User: The target is a YCII-related domain-containing protein from Sordariomycetes.

Target sequence: MSSDASRPAITTPPPGKYEFLVVVPDKPGAQPKRLEVRPKHFEGLTDLVDKGIFKVGGATLHDVPEGTDAAKWSFHGSTIVMVAESVEECKEILRKDIYSTSGVWDVDNAQIWPIPIESRKALRKIG

Starting binder: MKLTLYILKKGGRFAFELVPAPPVENVPPYPDDTFVRDPEALERMARVLREKGHSVVYIDYDALEAAAQ

Predicted structure:
């Protein structure tokens, strides 16, 4: 039986929730700390990804990487598509991440944009 | 700042790279540290970035490998 292994489709956010594109820069000089805590960052992502709160994510790099050794990459920060009720909730979620608590992410300077996902106009009734 | 989003496809899976630089001719290695839980969300991200004046590049590694055979 695989009923507990099934994931629901996550294309449309739940009522009251929206998709946001987040580009959060690293603080100046944060790359050594980023690399130190990166394994714990990945461990902390599992639940958010499984629940569909984080739909897309990865590093933002200053240059196209030439290899797979992350210690040699030039990190700008992180890019995430996440589900939240507001920009404020996006920042709250970001601030709980080890990248924030360890001093890697500069959440105050994150750029956060709503992503339109309209497939039917009735789903976008706005008060 | 001008960004380039690379949408990367390999083996039925999607990944991406986002770089604050113009597109380059070099093909990046397929990354192992991104996640795409919802490929349609990746396409919506690409649309938003393109609408903001940024570049989007698609790379299909299976097609490149097949052409090299």
């Amino acid at each position: 039986m695989s009923s507990d292994a099934s994931r629901p489709a996550i294309t449309t956010p739940p009522p009251g929730k929206y998709e946001f594109l987040v580009v959060v820069p690293d603080k100046p000089g944060a790359q050594p700390k980023r690399l130190e805590v990166r394994p714990k960052h990945f461990e902390g992502l599992t639940d958010l990804v499984d629940k569909g709160i984080f739909k897309v994510g990865g590093a933002t790099l200053h240059d196209v990487p030439e290899g797979t050794d992350a210690a040699k990459w030039s990190f700008h920060g992180s890019t995430i598509v996440m589900v939240a009720e507001s920009v404020e909730e996006c920042k709250e979620i970001l601030r709980k991440d080890i990248y924030s608590t360890s001093g890697v992410w500069d959440v105050d300077n994150a750029q956060i944009w709503p992503i339109p996902i309209e497939s039917r106009k009735a789903l976008r009734k706005i008060g | 700042m001008k960004l380039t989003l690379y949408i990367l496809k390999k083996g039925g899976r999607f990944a991406f790279e986002l770089v604050p630089a113009p597109p380059v001719e070099n093909v990046p290695p397929y990354p192992d540290d991104t996640f795409v839980r919802d490929p349609e969300a990746l396409e919506r991200m690409a649309r938003v970035l393109r609408e903001k004046g940024h570049s989007v590049v698609y790379i299909d590694y299976d097609a490149l490998e097949a052409a090299a055979q």

Reply: All structures and effects on binding here are a model's predictions, presumably reasonable guesses but not measurements.

User: The first step swaps binder Phe35 to Gln and Asp38 to Ala. In a loop, Phe35 lies against target Val49 and Phe54 through Gly57, while Asp38 forms a salt bridge with target Lys55. What happens?

Reply: The modelled interface deteriorates sharply, so the starting binder remains the template, the design that the next swaps are made on. Both backbone hydrogen bonds survive, but the ring's packing and the salt bridge vanish, suggesting that backbone pairing is not enough.

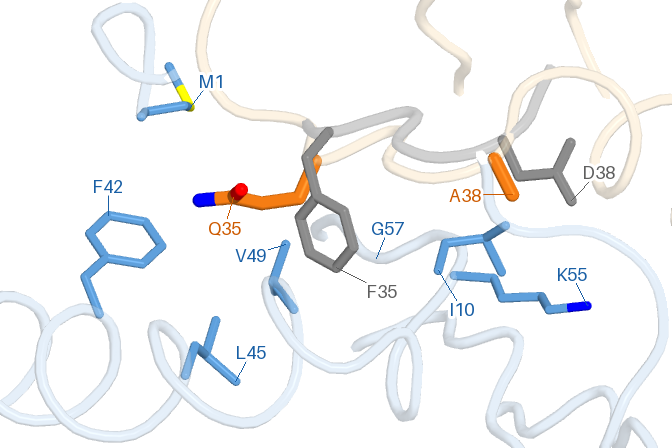
Phe35 to Gln and Asp38 to Ala near target Val49, Lys55 and Gly57, with old side chains gray, new ones orange and target residues blue. Each close-up shows one of several predicted models, with close polar atoms joined by dashes; some don't hold up in repeat predictions, and the text doesn't count them.

User: What about Phe16 to Asn with Arg37 to Tyr? Strand residue Phe16 covers target Val56 through Gly58 and Thr79; loop residue Arg37 hydrogen-bonds to the backbones of target Val49 and Lys55.

Reply: The modelled interface deteriorates. Asn16 finds no lasting contact, Tyr37 loses the Val49 bond, and the binder shifts, breaking its Leu18 backbone bond to target Leu61. Either swap could be responsible.

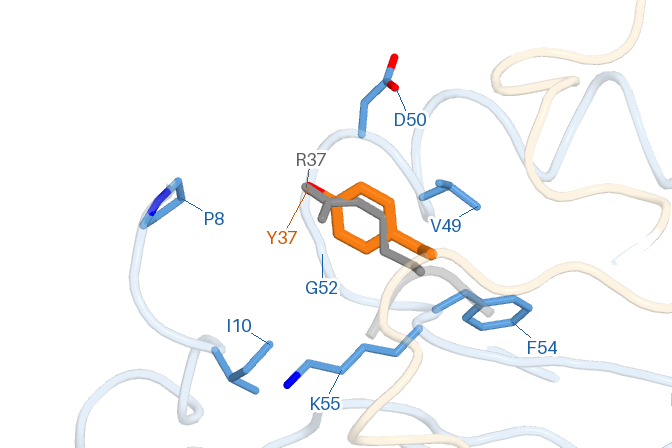
Arg37 to Tyr beside target Val49, Asp50 and Lys55.

User: And Asp33 to Lys with Arg44 to His? Asp33, in a loop, pairs with target Arg38; Arg44, on the helix, pairs with target Glu19 and touches Ile115.

Reply: Here the modelled interface deteriorates. Lys33 only grazes Arg38, and His44 offers Glu19 a hydrogen bond in place of a salt bridge. Poorer charge matching is the likely cost.

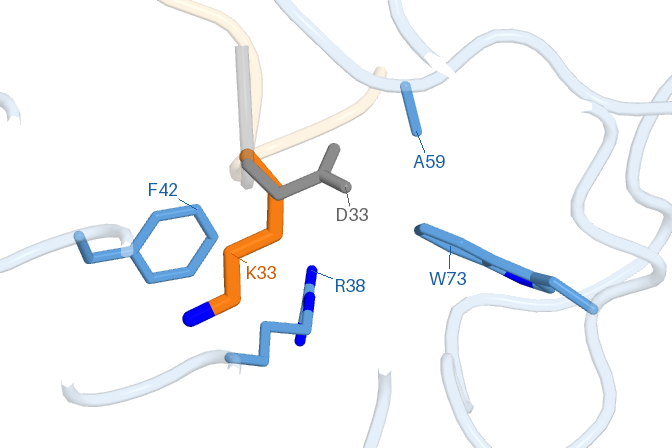
Asp33 to Lys near target Arg38 and Trp73.

User: Next come Leu18 to Tyr and Arg44 to Asn. Strand residue Leu18 rests on target Thr60 and Thr79 and bonds to Leu61; Arg44 pairs with target Glu19.

Reply: The modelled interface deteriorates greatly. Tyr18 keeps the threonine contacts without the backbone bond, and Asn44 hardly reaches Glu19. The strand and helix may both be loosened.

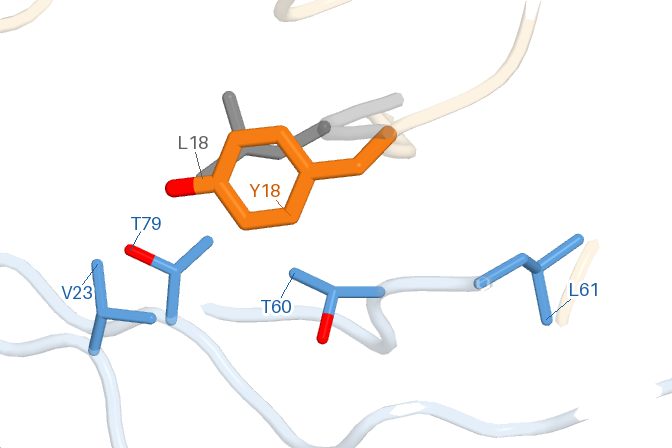
Leu18 to Tyr among target Thr60, Leu61 and Thr79.

User: How does Met45 to Trp fare? This helix residue sits against target Leu21, Thr79 and Val81.

Reply: There is a large deterioration in the modelled interface. Trp45 keeps those neighbours and adds target Val56, but the helix loses contacts elsewhere with target Ile115 and Leu21. The rigid ring probably props it away where flexible methionine fits.

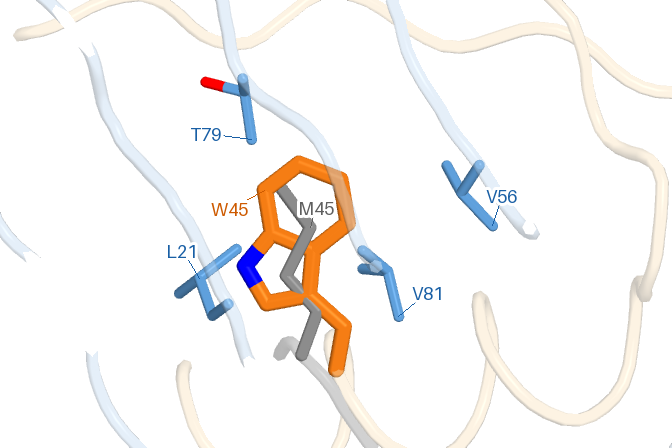
Met45 to Trp against target Leu21, Val56, Thr79 and Val81.

User: Take Arg37 to Tyr with Asp38 to Asn. Both old residues touch target Ile10 and Lys55, and Arg37 also bonds to target Val49.

Reply: The modelled interface deteriorates severely. Backbone bonds to Lys55 persist, but the salt bridge to it, the Val49 bond and the Ile10 contacts go. This loop seems to depend on its side chains too.

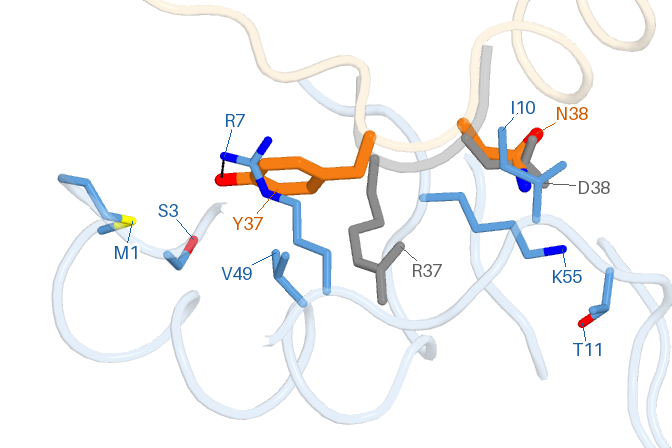
Arg37 to Tyr and Asp38 to Asn near target Ile10, Val49 and Lys55.

User: What of Glu17 to Arg with Val27 to Glu? Strand residue Glu17 touches target Pro65; loop residue Val27 has no regular partner.

Reply: The modelled interface improves, and both swaps enter the template. Arg17 hydrogen-bonds to the backbone of target Ala59 and lies along Leu61 and Trp73, although binder Asp33 loses its salt bridge. Arginine's reach plausibly helps, but Glu27, still without a partner, may contribute indirectly.

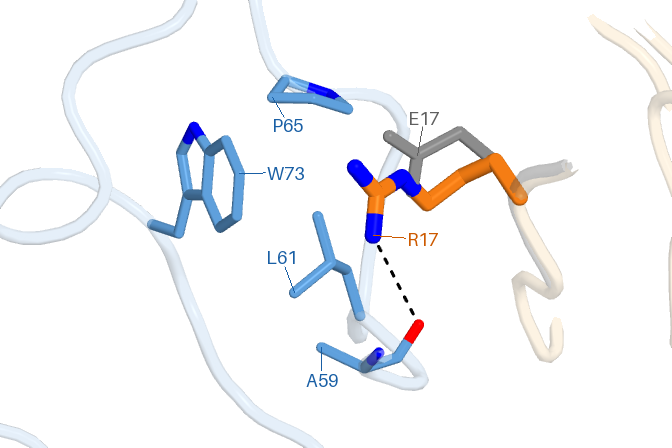
Glu17 to Arg among target Ala59, Leu61, Pro65 and Trp73.

User: Now Arg44 to Phe alone. The arginine bonds to target Thr11, pairs with Glu19 and touches Ile115 and Ile117.

Reply: The modelled interface deteriorates sharply. Phe44 touches target Ile115 and Ser119 but cannot replace the polar bonds, and binder Arg17 loses its hydrogen bond as well. The site appears to favor a long, positive side chain.

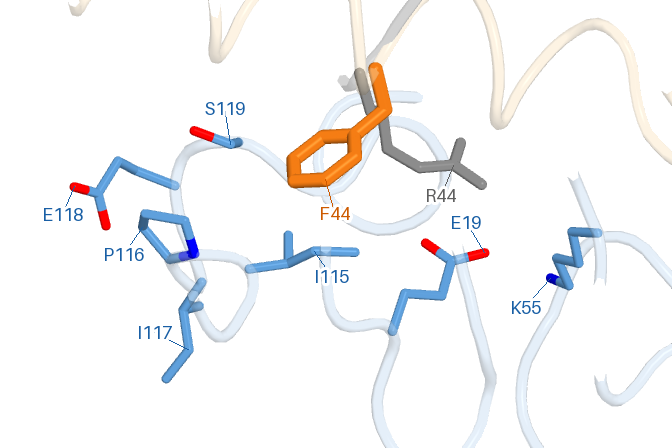
Arg44 to Phe near target Glu19, Ile115 and Ser119.

User: How about Arg17 to Tyr with Phe35 to Tyr? Arg17 reaches target Ala59 and Trp73; Phe35 nestles among target Leu45, Val49 and Phe54.

Reply: With this pair, the modelled interface deteriorates. Tyr17 touches target Leu61 and Pro65 but gives up Ala59 and Trp73, while Tyr35 keeps most contacts. The cost could be the lost arginine, a hydroxyl in a greasy site, or both.

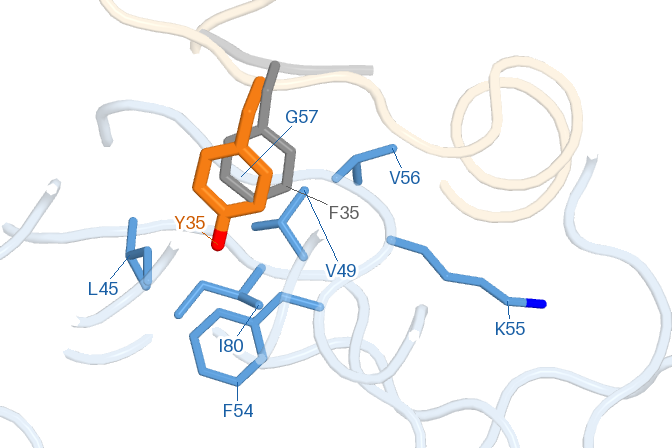
Phe35 to Tyr among target Leu45, Val49 and Phe54.

User: And Arg37 to Tyr with Glu40 to Gln? Arg37 holds target Val49 and Lys55; helix residue Glu40 touches target Thr11.

Reply: The modelled interface deteriorates. Gln40 still meets Thr11, whereas Tyr37 loses the Val49 hydrogen bond and the packing against Lys55. Suspicion falls on the tyrosine, though it has appeared only in pairs.

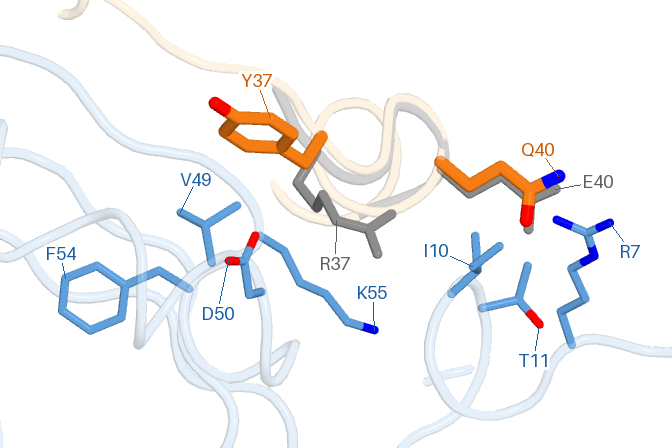
Arg37 to Tyr and Glu40 to Gln near target Thr11, Val49 and Lys55.

User: What does Arg47 to Lys do? This helix arginine forms a salt bridge with target Glu118.

Reply: The modelled interface holds about level, and the template keeps Arg47. Lys47 has no lasting contact, so that bridge looks dispensable.

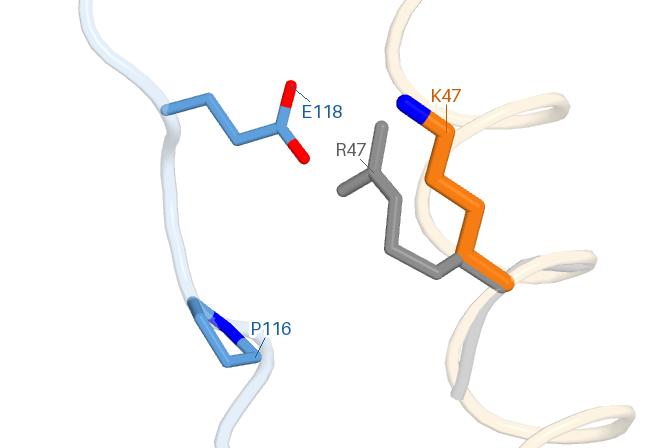
Arg47 to Lys near target Pro116 and Glu118.

User: Next is Phe16 to Thr, replacing the ring over target Val56, Gly57, Gly58 and Thr79.

Reply: Little changes in how the modelled interface fares, and the template stays. Thr16 merely brushes Val56 and Gly57, while binder Asp33 regains its salt bridge. The ring seems unnecessary, or gains elsewhere offset its loss.

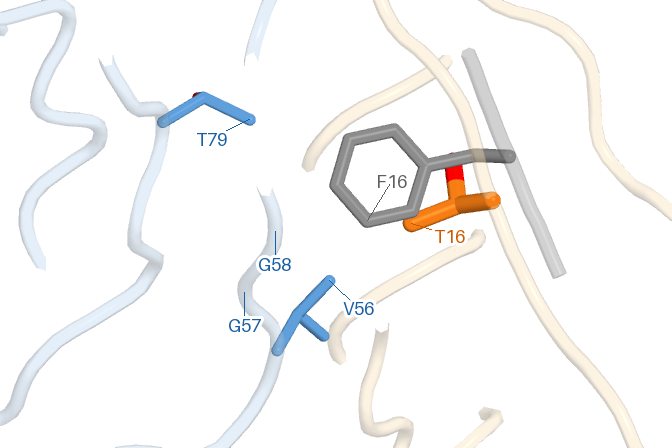
Phe16 to Thr over target Val56, Gly57, Gly58 and Thr79.

User: And Lys52 to Asn? The lysine extends from the helix onto target Trp113.

Reply: The modelled interface is about as good as before, and the swap is not kept. Asn52 lets go of Trp113, so that contact probably adds little.

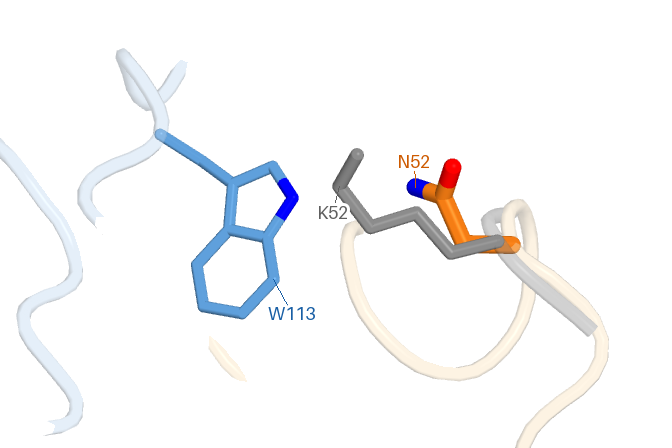
Lys52 to Asn beside target Trp113.

User: Consider Val19 to Gly with Leu42 to Val. Strand residue Val19 meets target Asp63 and Val64; helix residue Leu42 meets target Val56.

Reply: The modelled interface deteriorates heavily. Val42 still reaches Val56, but Gly19 loses its contacts, and nearby binder Arg17 and Leu18 change partners. Glycine may leave the strand too flexible, though the swaps are not separated.

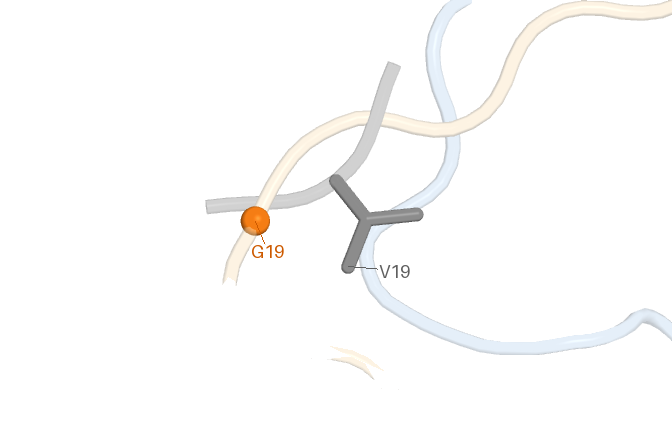
Val19 to Gly, with the old binder laid onto the new pose and no target residue close enough to draw.

User: What about Phe16 to Leu with Asn26 to Lys? Phe16 covers target Val56 through Gly58 and Thr79; loop residue Asn26 has no consistent contact.

Reply: This step improves the modelled interface and becomes the template. Leu16 touches only Val56, while Lys26 lies against target Val64, bonds to its backbone and forms a salt bridge with Glu66. Binder Asp33 also recovers its bridge. The new charge pair is a plausible cause, but neither swap can claim sole credit.

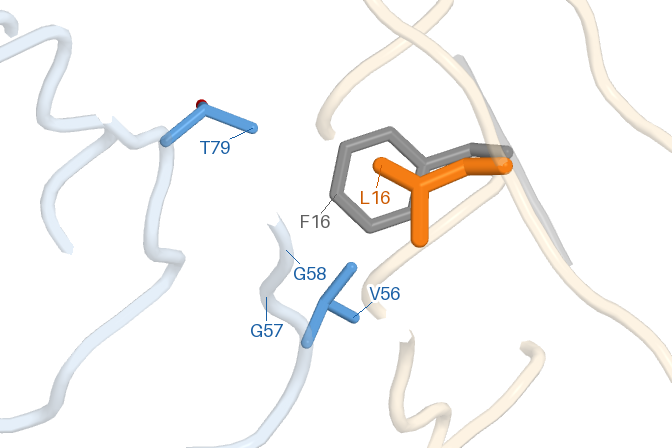
Phe16 to Leu near target Val56, Gly57, Gly58 and Thr79.

User: Then Arg50 to Tyr with Ser55 to Phe? Helix residue Arg50 touches target Ile126; Ser55, on another binder strand, has no stable partner.

Reply: The modelled interface deteriorates greatly. Tyr50 loses contact, Phe55 reaches target Val23 and Trp113, and the binder moves, shedding contacts at its Leu16 and Arg17. The added bulk may favor a poorer seating.

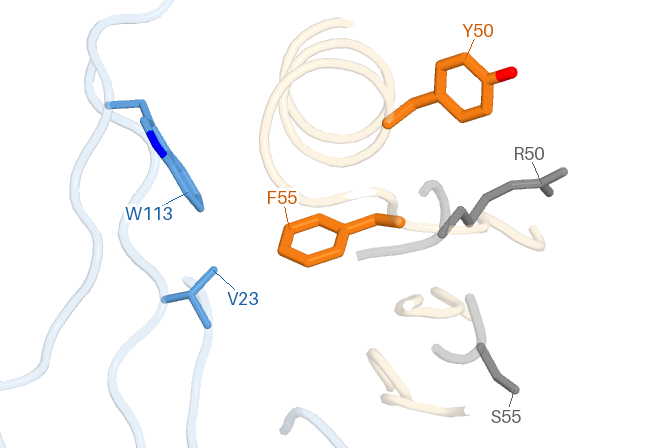
Ser55 to Phe and Arg50 to Tyr with target Val23 and Trp113, the old binder laid onto the new pose.

User: How do Arg17 to Gln and Pro20 to Ala fare? Arg17 contacts target Ala59, Leu61 and Trp73; Pro20, just past the strand, touches target His62 and His76.

Reply: The modelled interface comes out roughly even, leaving the template unchanged. Gln17 keeps Ala59 and Leu61 but loses Trp73, while Ala20 gains a backbone hydrogen bond to Leu61. Loss and gain may cancel.

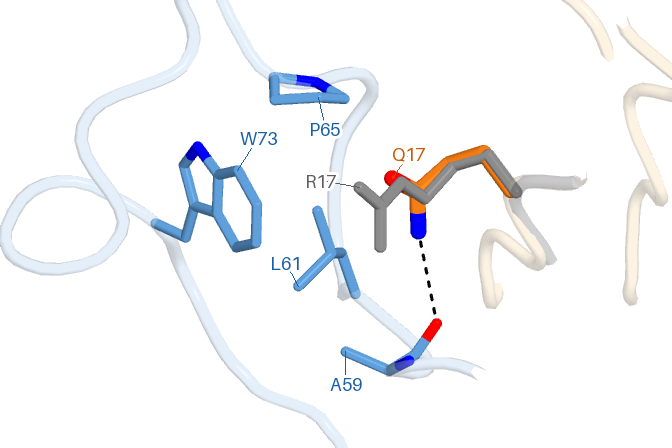
Arg17 to Gln among target Ala59, Leu61 and Trp73.

User: And Pro20 to Ala alone, replacing the proline against target His62 and His76?

Reply: The modelled interface improves, so Ala20 joins the template. It keeps His76 and bonds to the backbone of target Leu61. Alanine has the backbone NH that proline lacks, which likely extends the strand pairing. Comparison with the previous step also favors Arg17 over Gln.

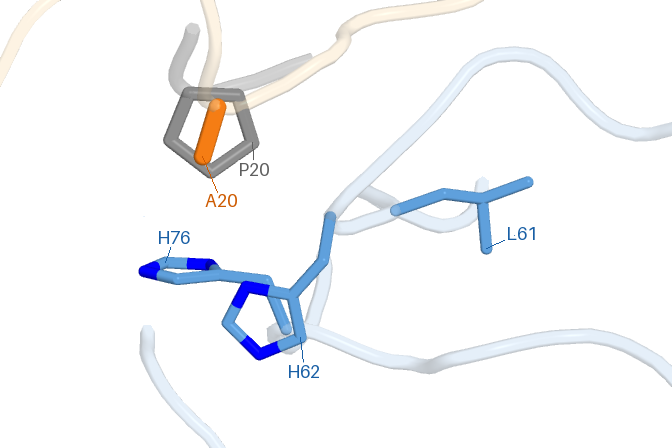
Pro20 to Ala beside target Leu61, His62 and His76.

User: What about Ala20 to Pro with Lys26 to Asn? Ala20 bonds to target Leu61; Lys26 touches target Val64 and pairs with Glu66.

Reply: The modelled interface deteriorates, and the template stands. Pro20 regains target His62 but forfeits the backbone bond, and Asn26 loses both partners. Proline alone could explain a decline, so the lysine's share stays uncertain.

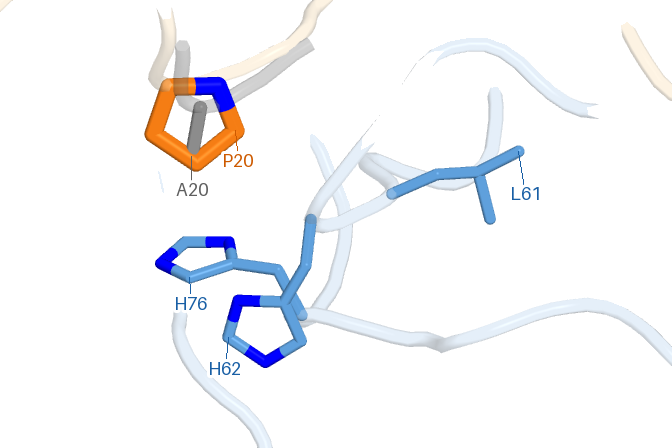
Ala20 to Pro beside target Leu61, His62 and His76.

User: Which design is best overall?

Reply: It is the current template: MKLTLYILKKGGRFALRLVAAPPVEKEPPYPDDTFVRDPEALERMARVLREKGHSVVYIDYDALEAAAQ

It carries Phe16 to Leu, Glu17 to Arg, Pro20 to Ala, Asn26 to Lys and Val27 to Glu. Its interface is confidently predicted and greatly improved over the start.

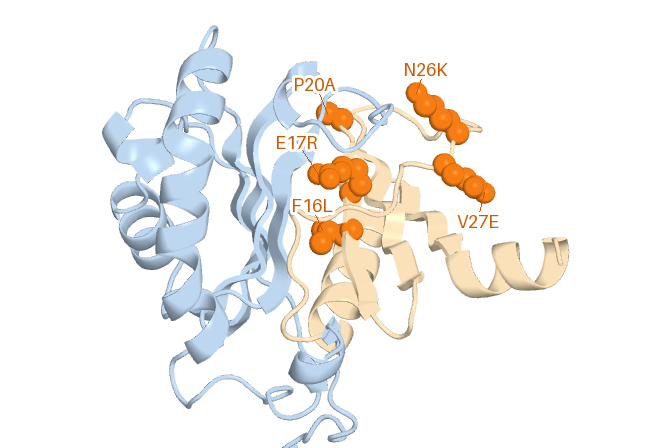
The final complex, with the target pale blue, the binder pale orange and side chains that differ from the start as orange spheres.

User: What does this target want from a binder?

Reply: The predictions favor a binder strand that pairs with target Leu61, using Leu18 and a free backbone NH at position 20. Beside these they favor Arg17, reaching target Ala59 and Trp73. On the helix, single swaps support flexible, hydrophobic Met45 against target Leu21, Thr79 and Val81, and positive Arg44 facing target Glu19.

Paired swaps suggest, less firmly, keeping binder Phe35 in its hydrophobic site, Arg37 and Asp38 around target Val49 and Lys55, Val19 on the strand, and Lys26 near target Glu66. Binder positions 16, 47 and 52 tolerate some smaller side chains.

The predictions disfavor proline at binder position 20, phenylalanine at 44 and tryptophan at 45. Every step that introduces a large aromatic ring fares worse, even when it adds contacts, so they favor a close fit and preserved hydrogen bonds over extra bulk.